The target is a BolA-like protein from saccharomyceta.

Target sequence: MIRSMSKPIEQAIKTKITGAFQPVHLAVKNDSSKHAHHAGLRGATNVTESHFRLTIVSDAFAGKALPARHRMVYTLLDEEIKEKGVHAVQLKTKTPTEWEKDPKDL

Starting minibinder sequence: QPEREKLFVYAYKINAGEDEAEADEMTLFIDREEAEEEFRRLIRKYRRTANRFVAYLKTEDAVLRRFDYRRPAQ

Predicted structure:
Amino acid sequence: MIRSMSKPIEQAIKTKITGAFQPVHLAVKNDSSKHAHHAGLRGATNVTESHFRLTIVSDAFAGKALPARHRMVYTLLDEEIKEKGVHAVQLKTKTPTEWEKDPKDL
Amino acid sequence: QPEREKLFVYAYKINAGEDEAEADEMTLFIDREEAEEEFRRLIRKYRRTANRFVAYLKTEDAVLRRFDYRRPAQ
């Protein structure tokens, strides 16, 4: 039996974030079940991997204001958002020093 | 074919000191109704714990909603 991927979008997100930011901490949480009732998902083909929360801790964010950090991440995930049916991506982006002050995932 | 408009929702606390508070979270949505719900959620969350915060719902080009909160003095 060939096992099919059960979470292909989550895996793509993890792979892309790891490759681009080499994070010292990464959490990827699927929130899609909490949003299945929204009218915005009516008729959508992707209802199981449509909403994610990401906590990314990386030195790559040092010296960058939040708009720049967010742009780096959203640009990296543009395919998932525009083409794969990801409707929402929530971000917490920290340097390791910032993370030490409040080490909580989204 | 119109591209789906990206909507950004975030809030950040404003401390009394010199340092501007960092936003703890930001969310991108492609659906306006979901973005409006998150905007309301952030306001409820921060109103419970912050003396001052600002929340935004924006497109790339425009601010659609802004909420500037200051806890009333005793």
């Amino acid at each position: 039996m060939i096992r099919s991927m059960s979470k292909p979008i989550e895996q793509a997100i993890k792979t892309k974030i790891t490759g681009a930011f080499q994070p010292v901490h990464l959490a990827v949480k699927n929130d899609s079940s909490k949003h299945a009732h929204h009218a915005g998902l009516r008729g959508a083909t992707n209802v199981t991997e449509s909403h994610f929360r990401l906590t990314i801790v990386s030195d790559a964010f040092a010296g960058k204001a939040l708009p720049a950090r967010h742009r780096m991440v959203y640009t990296l995930l543009d395919e998932e958002i525009k083409e794969k049916g990801v409707h929402a991506v929530q971000l917490k982006t920290k340097t390791p020093t910032e993370w030490e002050k409040d080490p909580k995932d989204l | 074919q119109p591209e789906r408009e990206k909507l950004f929702v975030y809030a950040y606390k404003i401390n009394a000191g010199e340092d501007e508070a960092e936003a703890d979270e930001m969310t991108l949505f492609i659906d306006r109704e979901e973005a409006e719900e998150e905007f309301r959620r952030l306001i409820r969350k921060y109103r419970r714990t912050a003396n001052r915060f600002v929340a935004y719902l924006k497109t790339e080009d425009a601010v659609l909603r802004r909420f500037d909160y200051r806890r009333p003095a005793q």

All structures here were computed rather than measured, so every effect on binding is a prediction.

## Variant 1: E25S

The binder carrying E25S was predicted to outperform the starting design. This loop position hydrogen-bonded to target Q90 with either side chain, so serine may have offered the same interaction with less flexibility and no charge. The gain came even though binder M26 lost its packing against target Y74 and binder D24 ended up near the like-charged target D102. This variant became the template, the design on which further mutations were made.

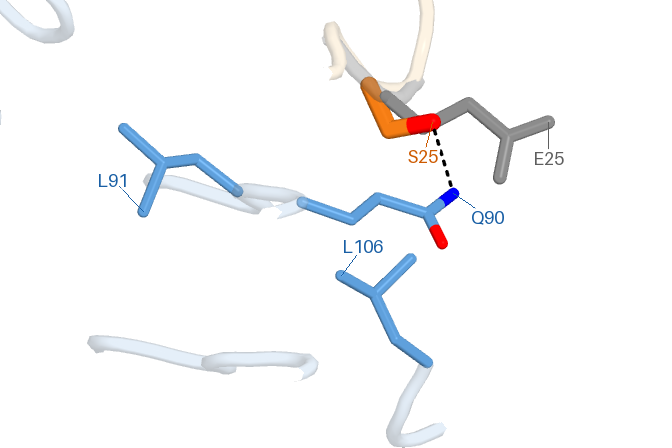
E25S near target Q90, L91 and L106, with the old side chain in gray, the new one in orange and target residues in blue. Each close-up shows one of several predicted models, with close polar atoms joined by dashes; the description keeps to bonds found in a majority of the models.

## Variant 2: T27I

After T27I, the modelled interface was plausibly less stable than the template's. Threonine and isoleucine both rested against target Q90 from the binder's second strand, so the contacts did not explain the drop. T27 stayed.

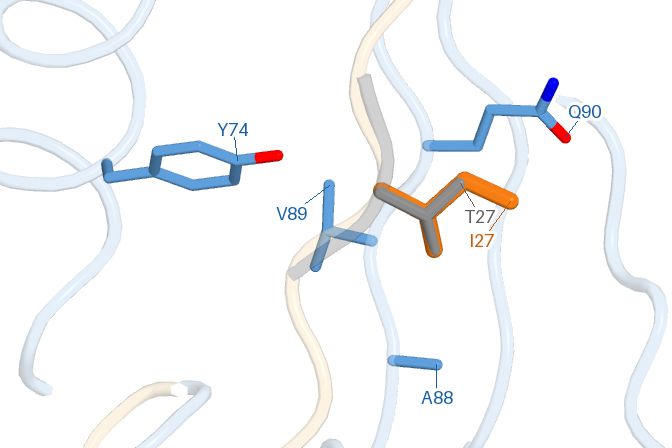
T27I with target Y74, A88, V89 and Q90.

## Variant 3: R4S

My guess from the prediction is that R4S left binding about unchanged. The loop arginine had lain against target K82 and hydrogen-bonded to its backbone, whereas serine made no lasting contact. Those interactions were apparently worth little, and the template kept R4.

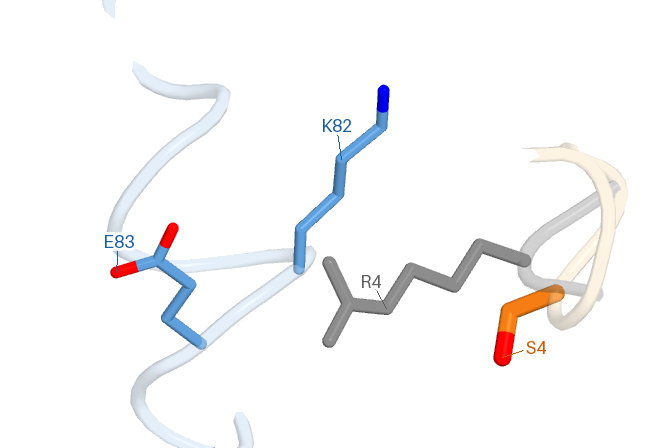
R4S beside target K82 and E83.

## Variant 4: E33L

In the E33L variant, predicted recognition of the target was about equal to the template's. From the binder's first helix, glutamate only grazed target A39 and leucine only grazed target H38, which suggested a peripheral position. The mutation was not carried forward.

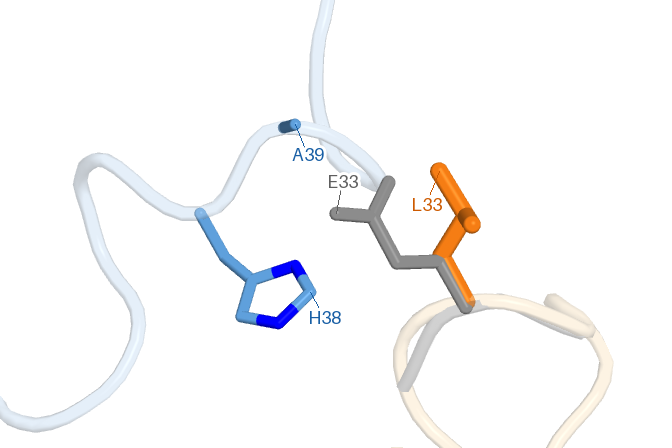
E33L near target H38 and A39.

## Variant 5: S25L

S25L gave what was likely a poorer binder than the template, as modelled. Leucine packed against target Q90 and L106 but gave up serine's hydrogen bond to Q90, and a new bond from binder T27 to that glutamine evidently did not compensate. A small polar group seemed to suit this loop best, and S25 remained.

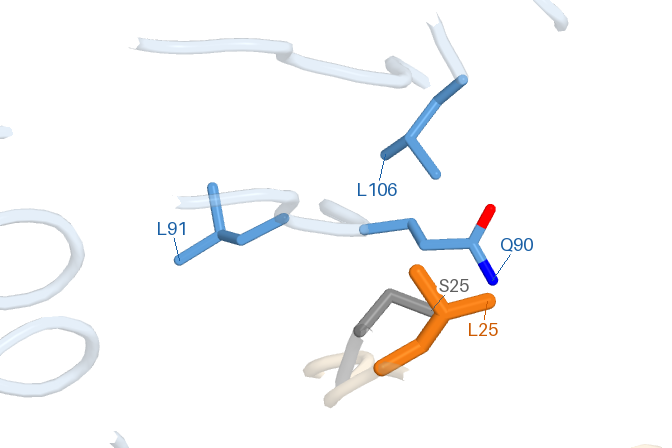
S25L with target Q90, L91 and L106.

## Variant 6: L28F and E34D

Carrying both L28F and E34D, the binder was predicted to underperform the template by a wide margin. On the second strand, F28 kept leucine's packing against target Y74 and I81 and its backbone bond to target V89, and added packing against V89. In the first helix, binder E34 had hydrogen-bonded to target H51, while the shorter aspartate bonded to target H38 instead. Extra bulk or lost reach could have been responsible, and this pair alone could not separate them. Neither mutation was kept.

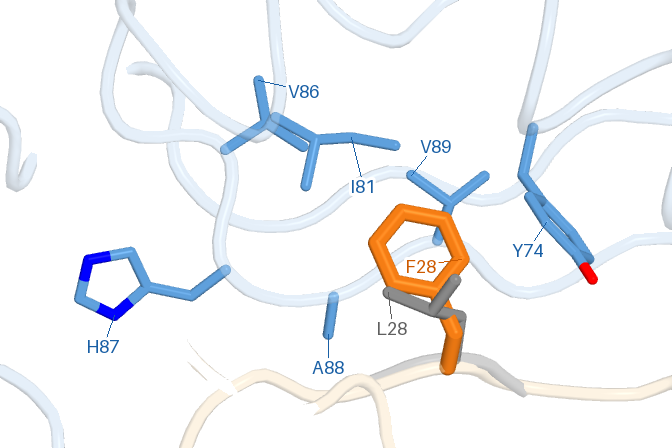
L28F among target Y74, I81, H87 and V89.

## Variant 7: E34W

The computed interface after E34W was plausibly far less stable. Tryptophan spread across target H38, L41, H51 and H87 and hydrogen-bonded to H38, but glutamate's bond to H51 was gone. Broader contact was apparently no substitute for a well-placed carboxylate among these histidines, so E34 stayed.

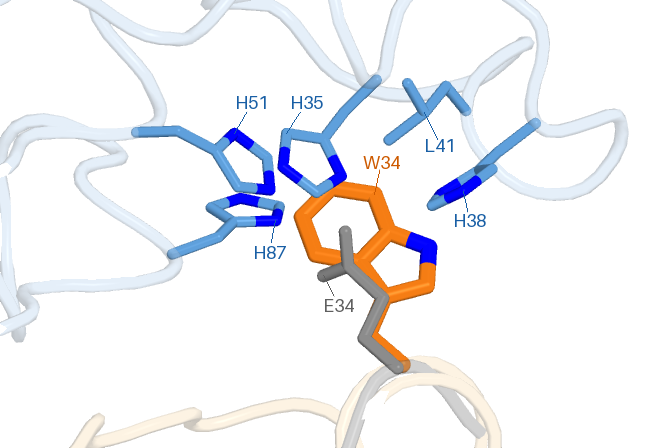
E34W with target H35, H38, L41, H51 and H87.

## Variant 8: L28I

Going by the prediction, I would guess that L28I made little difference to binding. Isoleucine preserved the backbone bond to target V89 and the contact with target Y74, while trading packing against target I81 for V89 and L91. Binder K6 picked up the I81 contact. An aliphatic side chain of the same size seemed equally acceptable, and the template retained L28.

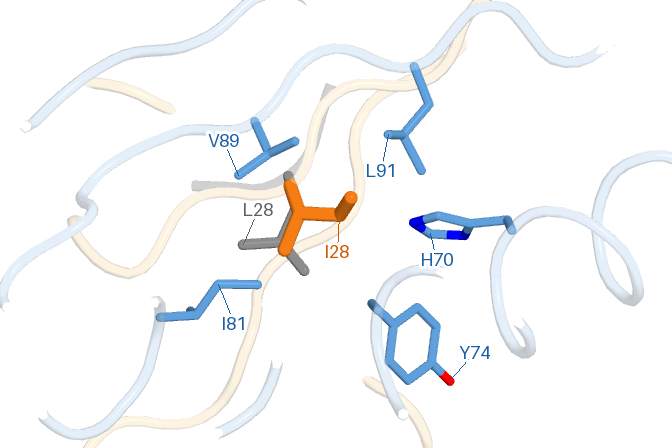
L28I among target H70, Y74, I81, V89 and L91.

## Variant 9: L28R

With L28R, modelled recognition of the target was poorer than in the template. Arginine still lay against target Y74 and I81 and kept the backbone bond to V89, and a backbone hydrogen bond to Y74 appeared. However, binder K6 lost its salt bridge to target D78. That loss, or the cost of putting a charge on a hydrophobic patch, may explain the result. The mutation was dropped.

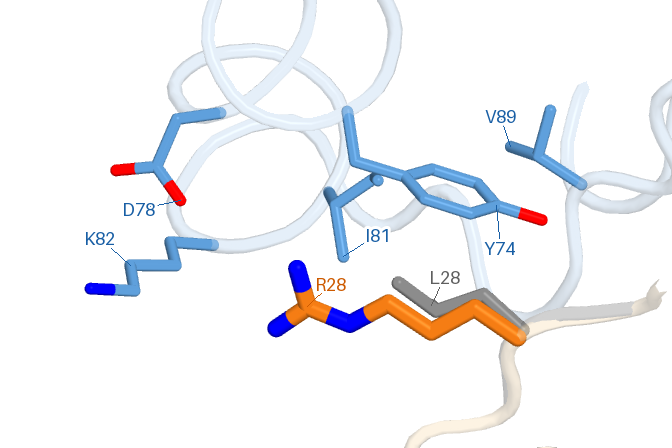
L28R with target Y74, D78, I81, K82 and V89.

## Variant 10: E34L

E34L made for a much poorer predicted binder than the template. Leucine packed against target H38 as glutamate had, but could not hydrogen-bond to target H51. This pointed again to the polar interaction as the valuable part of binder E34, which was retained.

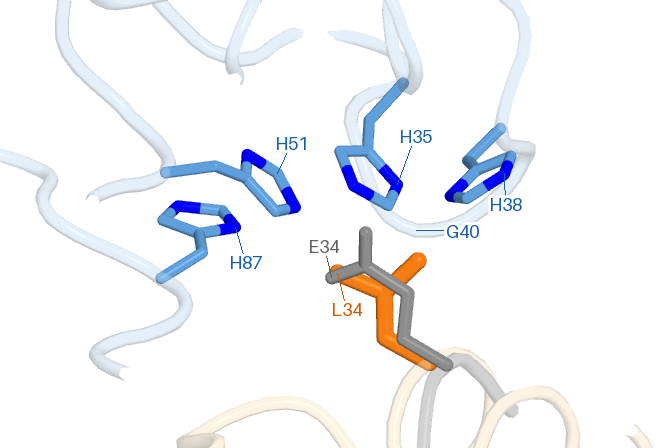
E34L near target H35, H38, H51 and H87.

## Variant 11: M26V

The binder carrying M26V was expected to outperform the template. Both residues sat against target H70 and made a backbone-to-backbone hydrogen bond with target L91, so the contacts offered no clear explanation. One possibility is that valine, which is β-branched and favors extended conformations, steadied the binder's second strand where it paired with the target. M26V joined E25S in the template.

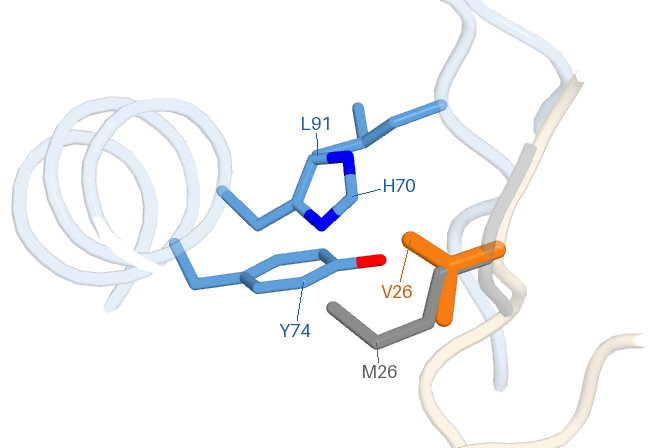
M26V beside target H70, Y74 and L91.

## Variant 12: E34D

After E34D alone, the modelled interface was plausibly much less stable. In this template, binder E34 hydrogen-bonded to target H51 and H87, whereas aspartate bonded to and leaned on target H38. The charge was the same, so being one methylene shorter was the likely problem. E34D might therefore have sufficed for the drop in variant 6, although the effect of L28F remained unknown. E34 stayed.

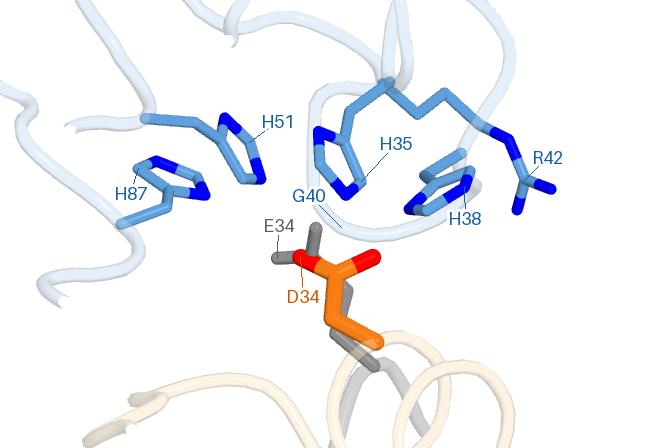
E34D with target H38, R42, H51 and H87.

## Variant 13: E34N

My reading of the prediction is that E34N greatly weakened binding. Asparagine, both shorter than glutamate and neutral, lost the hydrogen bonds to target H51 and H87 and merely brushed H38 and H51. Polarity alone did not appear to be enough, and the template was unchanged.

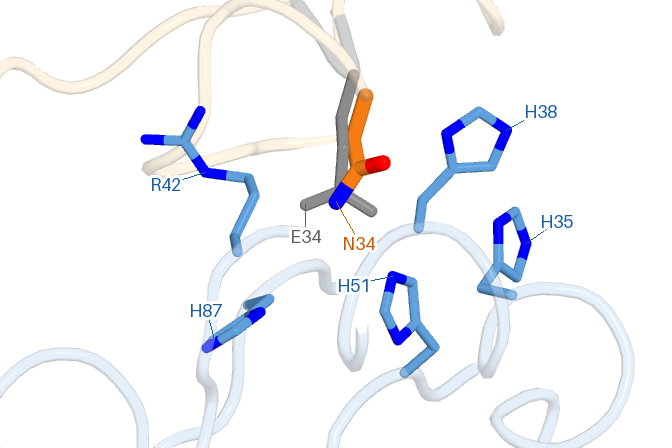
E34N near target H38, R42, H51 and H87.

## Variant 14: L28W

In the L28W variant, predicted recognition of the target was far poorer than in the template. Tryptophan still contacted target Y74 and I81 and held the backbone bond to V89, but the backbone hydrogen bond to Y74 seen in this template disappeared. The indole was probably too bulky for a site that accepted leucine and isoleucine. L28 was kept.

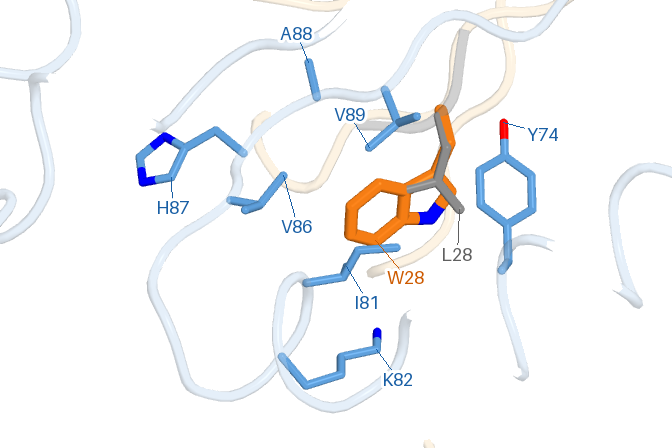
L28W among target Y74, I81, K82, H87 and V89.

## Variant 15: V26N

V26N likely made a poorer binder than the template, according to the prediction. Asparagine kept the contacts with target H70 and L91 and added side-chain and backbone hydrogen bonds to target Y74. Elsewhere, binder E22, S25 and E37 lost their packing against target L66, L106 and H38, respectively. The new bonds may not have repaid the cost of desolvating an amide and giving up a good strand former. V26 stayed.

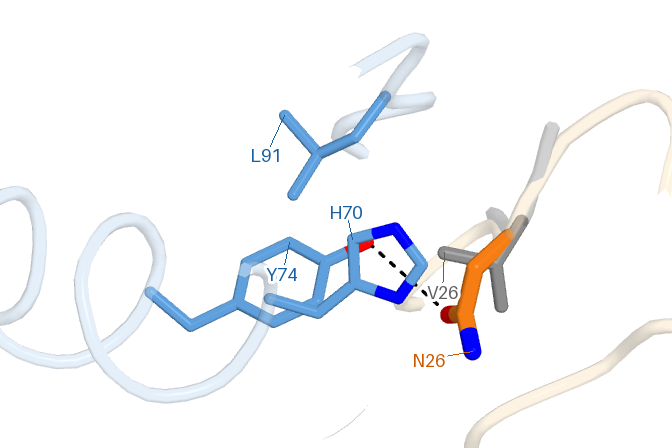
V26N with target H70, Y74 and L91.

## Variant 16: K6Y and I30L

With the loop mutations K6Y and I30L, the binder was predicted to outperform the template. Lysine had been in only marginal contact with target D78, whereas tyrosine hydrogen-bonded to it and packed against target Y74, I81 and K82. At binder position 30, isoleucine's packing and backbone bond with target H87 gave way to leucine packing against target I81 and K82.

Elsewhere, binder V26 gained contact with target L91, and binder E60 formed a salt bridge with target R71 and a hydrogen bond with Y74. Binder L28 lost its backbone bond to target Y74 and its contact with I81. Fuller coverage of this target helix plausibly outweighed the losses, though neither mutation could be credited alone. Both entered the template.

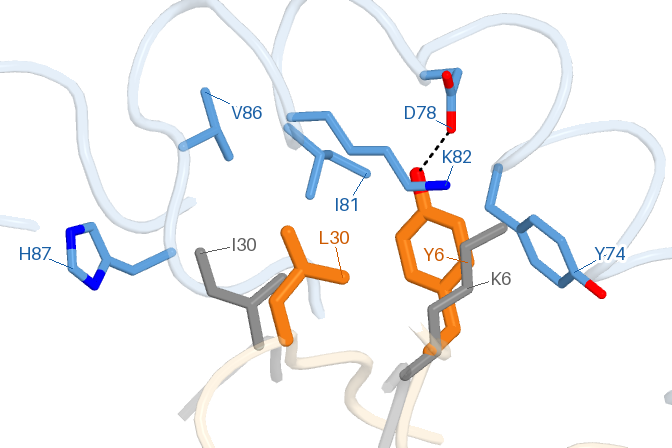
K6Y and I30L with target Y74, D78, I81, K82 and H87.

## Variant 17: V26L and R41N

After V26L and R41N, the computed interface was plausibly less stable. Leucine kept the contact with target H70 and the backbone bond to target L91, but lost valine's packing against L91. Binder position 41, in the first helix, had no persistent target contact as either residue. Binder D31 lost its salt bridge and packing with target R42, while binder L28 regained contact with target I81 and binder L30 formed a backbone bond with target H87. V26L was the more direct suspect, but an indirect effect of R41N could not be excluded. Neither was kept.

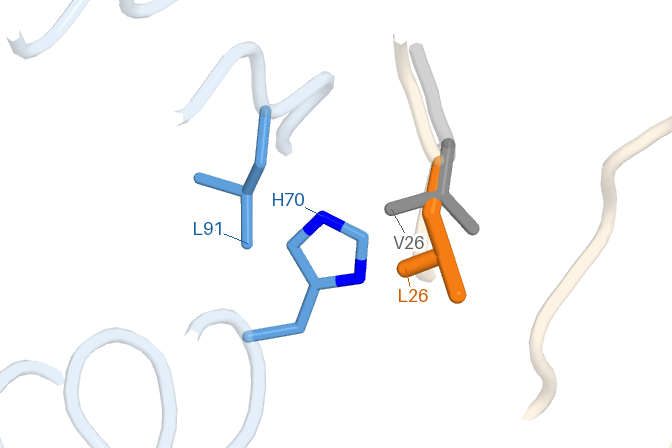
V26L beside target H70 and L91.

## The final design and what the target wants

The best design overall was variant 16, which carried K6Y, E25S, M26V and I30L. It was predicted to bind far better than the starting design, and its interface was modelled with confidence.

Final sequence: QPEREYLFVYAYKINAGEDEAEADSVTLFLDREEAEEEFRRLIRKYRRTANRFVAYLKTEDAVLRRFDYRRPAQ

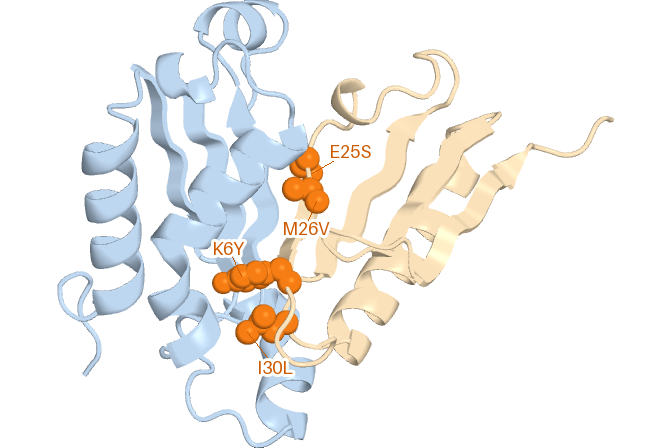
The final complex, with the target in pale blue, the binder in pale orange and the side chains that differ from the start as orange spheres.

The predictions favored a binder strand paired through its backbone with target V89 and L91 and carrying modestly sized aliphatic side chains. At binder position 26, valine did better than methionine or asparagine. At position 28, leucine and isoleucine were comparable, while arginine was worse and tryptophan far worse. Beside target Q90, small hydroxyl side chains were preferred, with serine at binder position 25 and threonine at 27.

Binder position 34 appeared to need glutamate, whose length and charge let it hydrogen-bond to target H51 and H87 and, in the final design, form a salt bridge with target R42. Every replacement tried there was predicted to be far worse. Toward the target helix bearing Y74, D78, I81 and K82, the predictions favored binder Y6 and L30 together, whereas the mutations at binder positions 4 and 33 mattered little.

The modelled results argued against shortening or neutralizing binder E34, putting a charge or a very large ring at position 28, and placing hydrophobic side chains at 25 or 27. They also cautioned against judging a mutation by added contacts, since E34W and V26N both gained local interactions and still lowered predicted binding.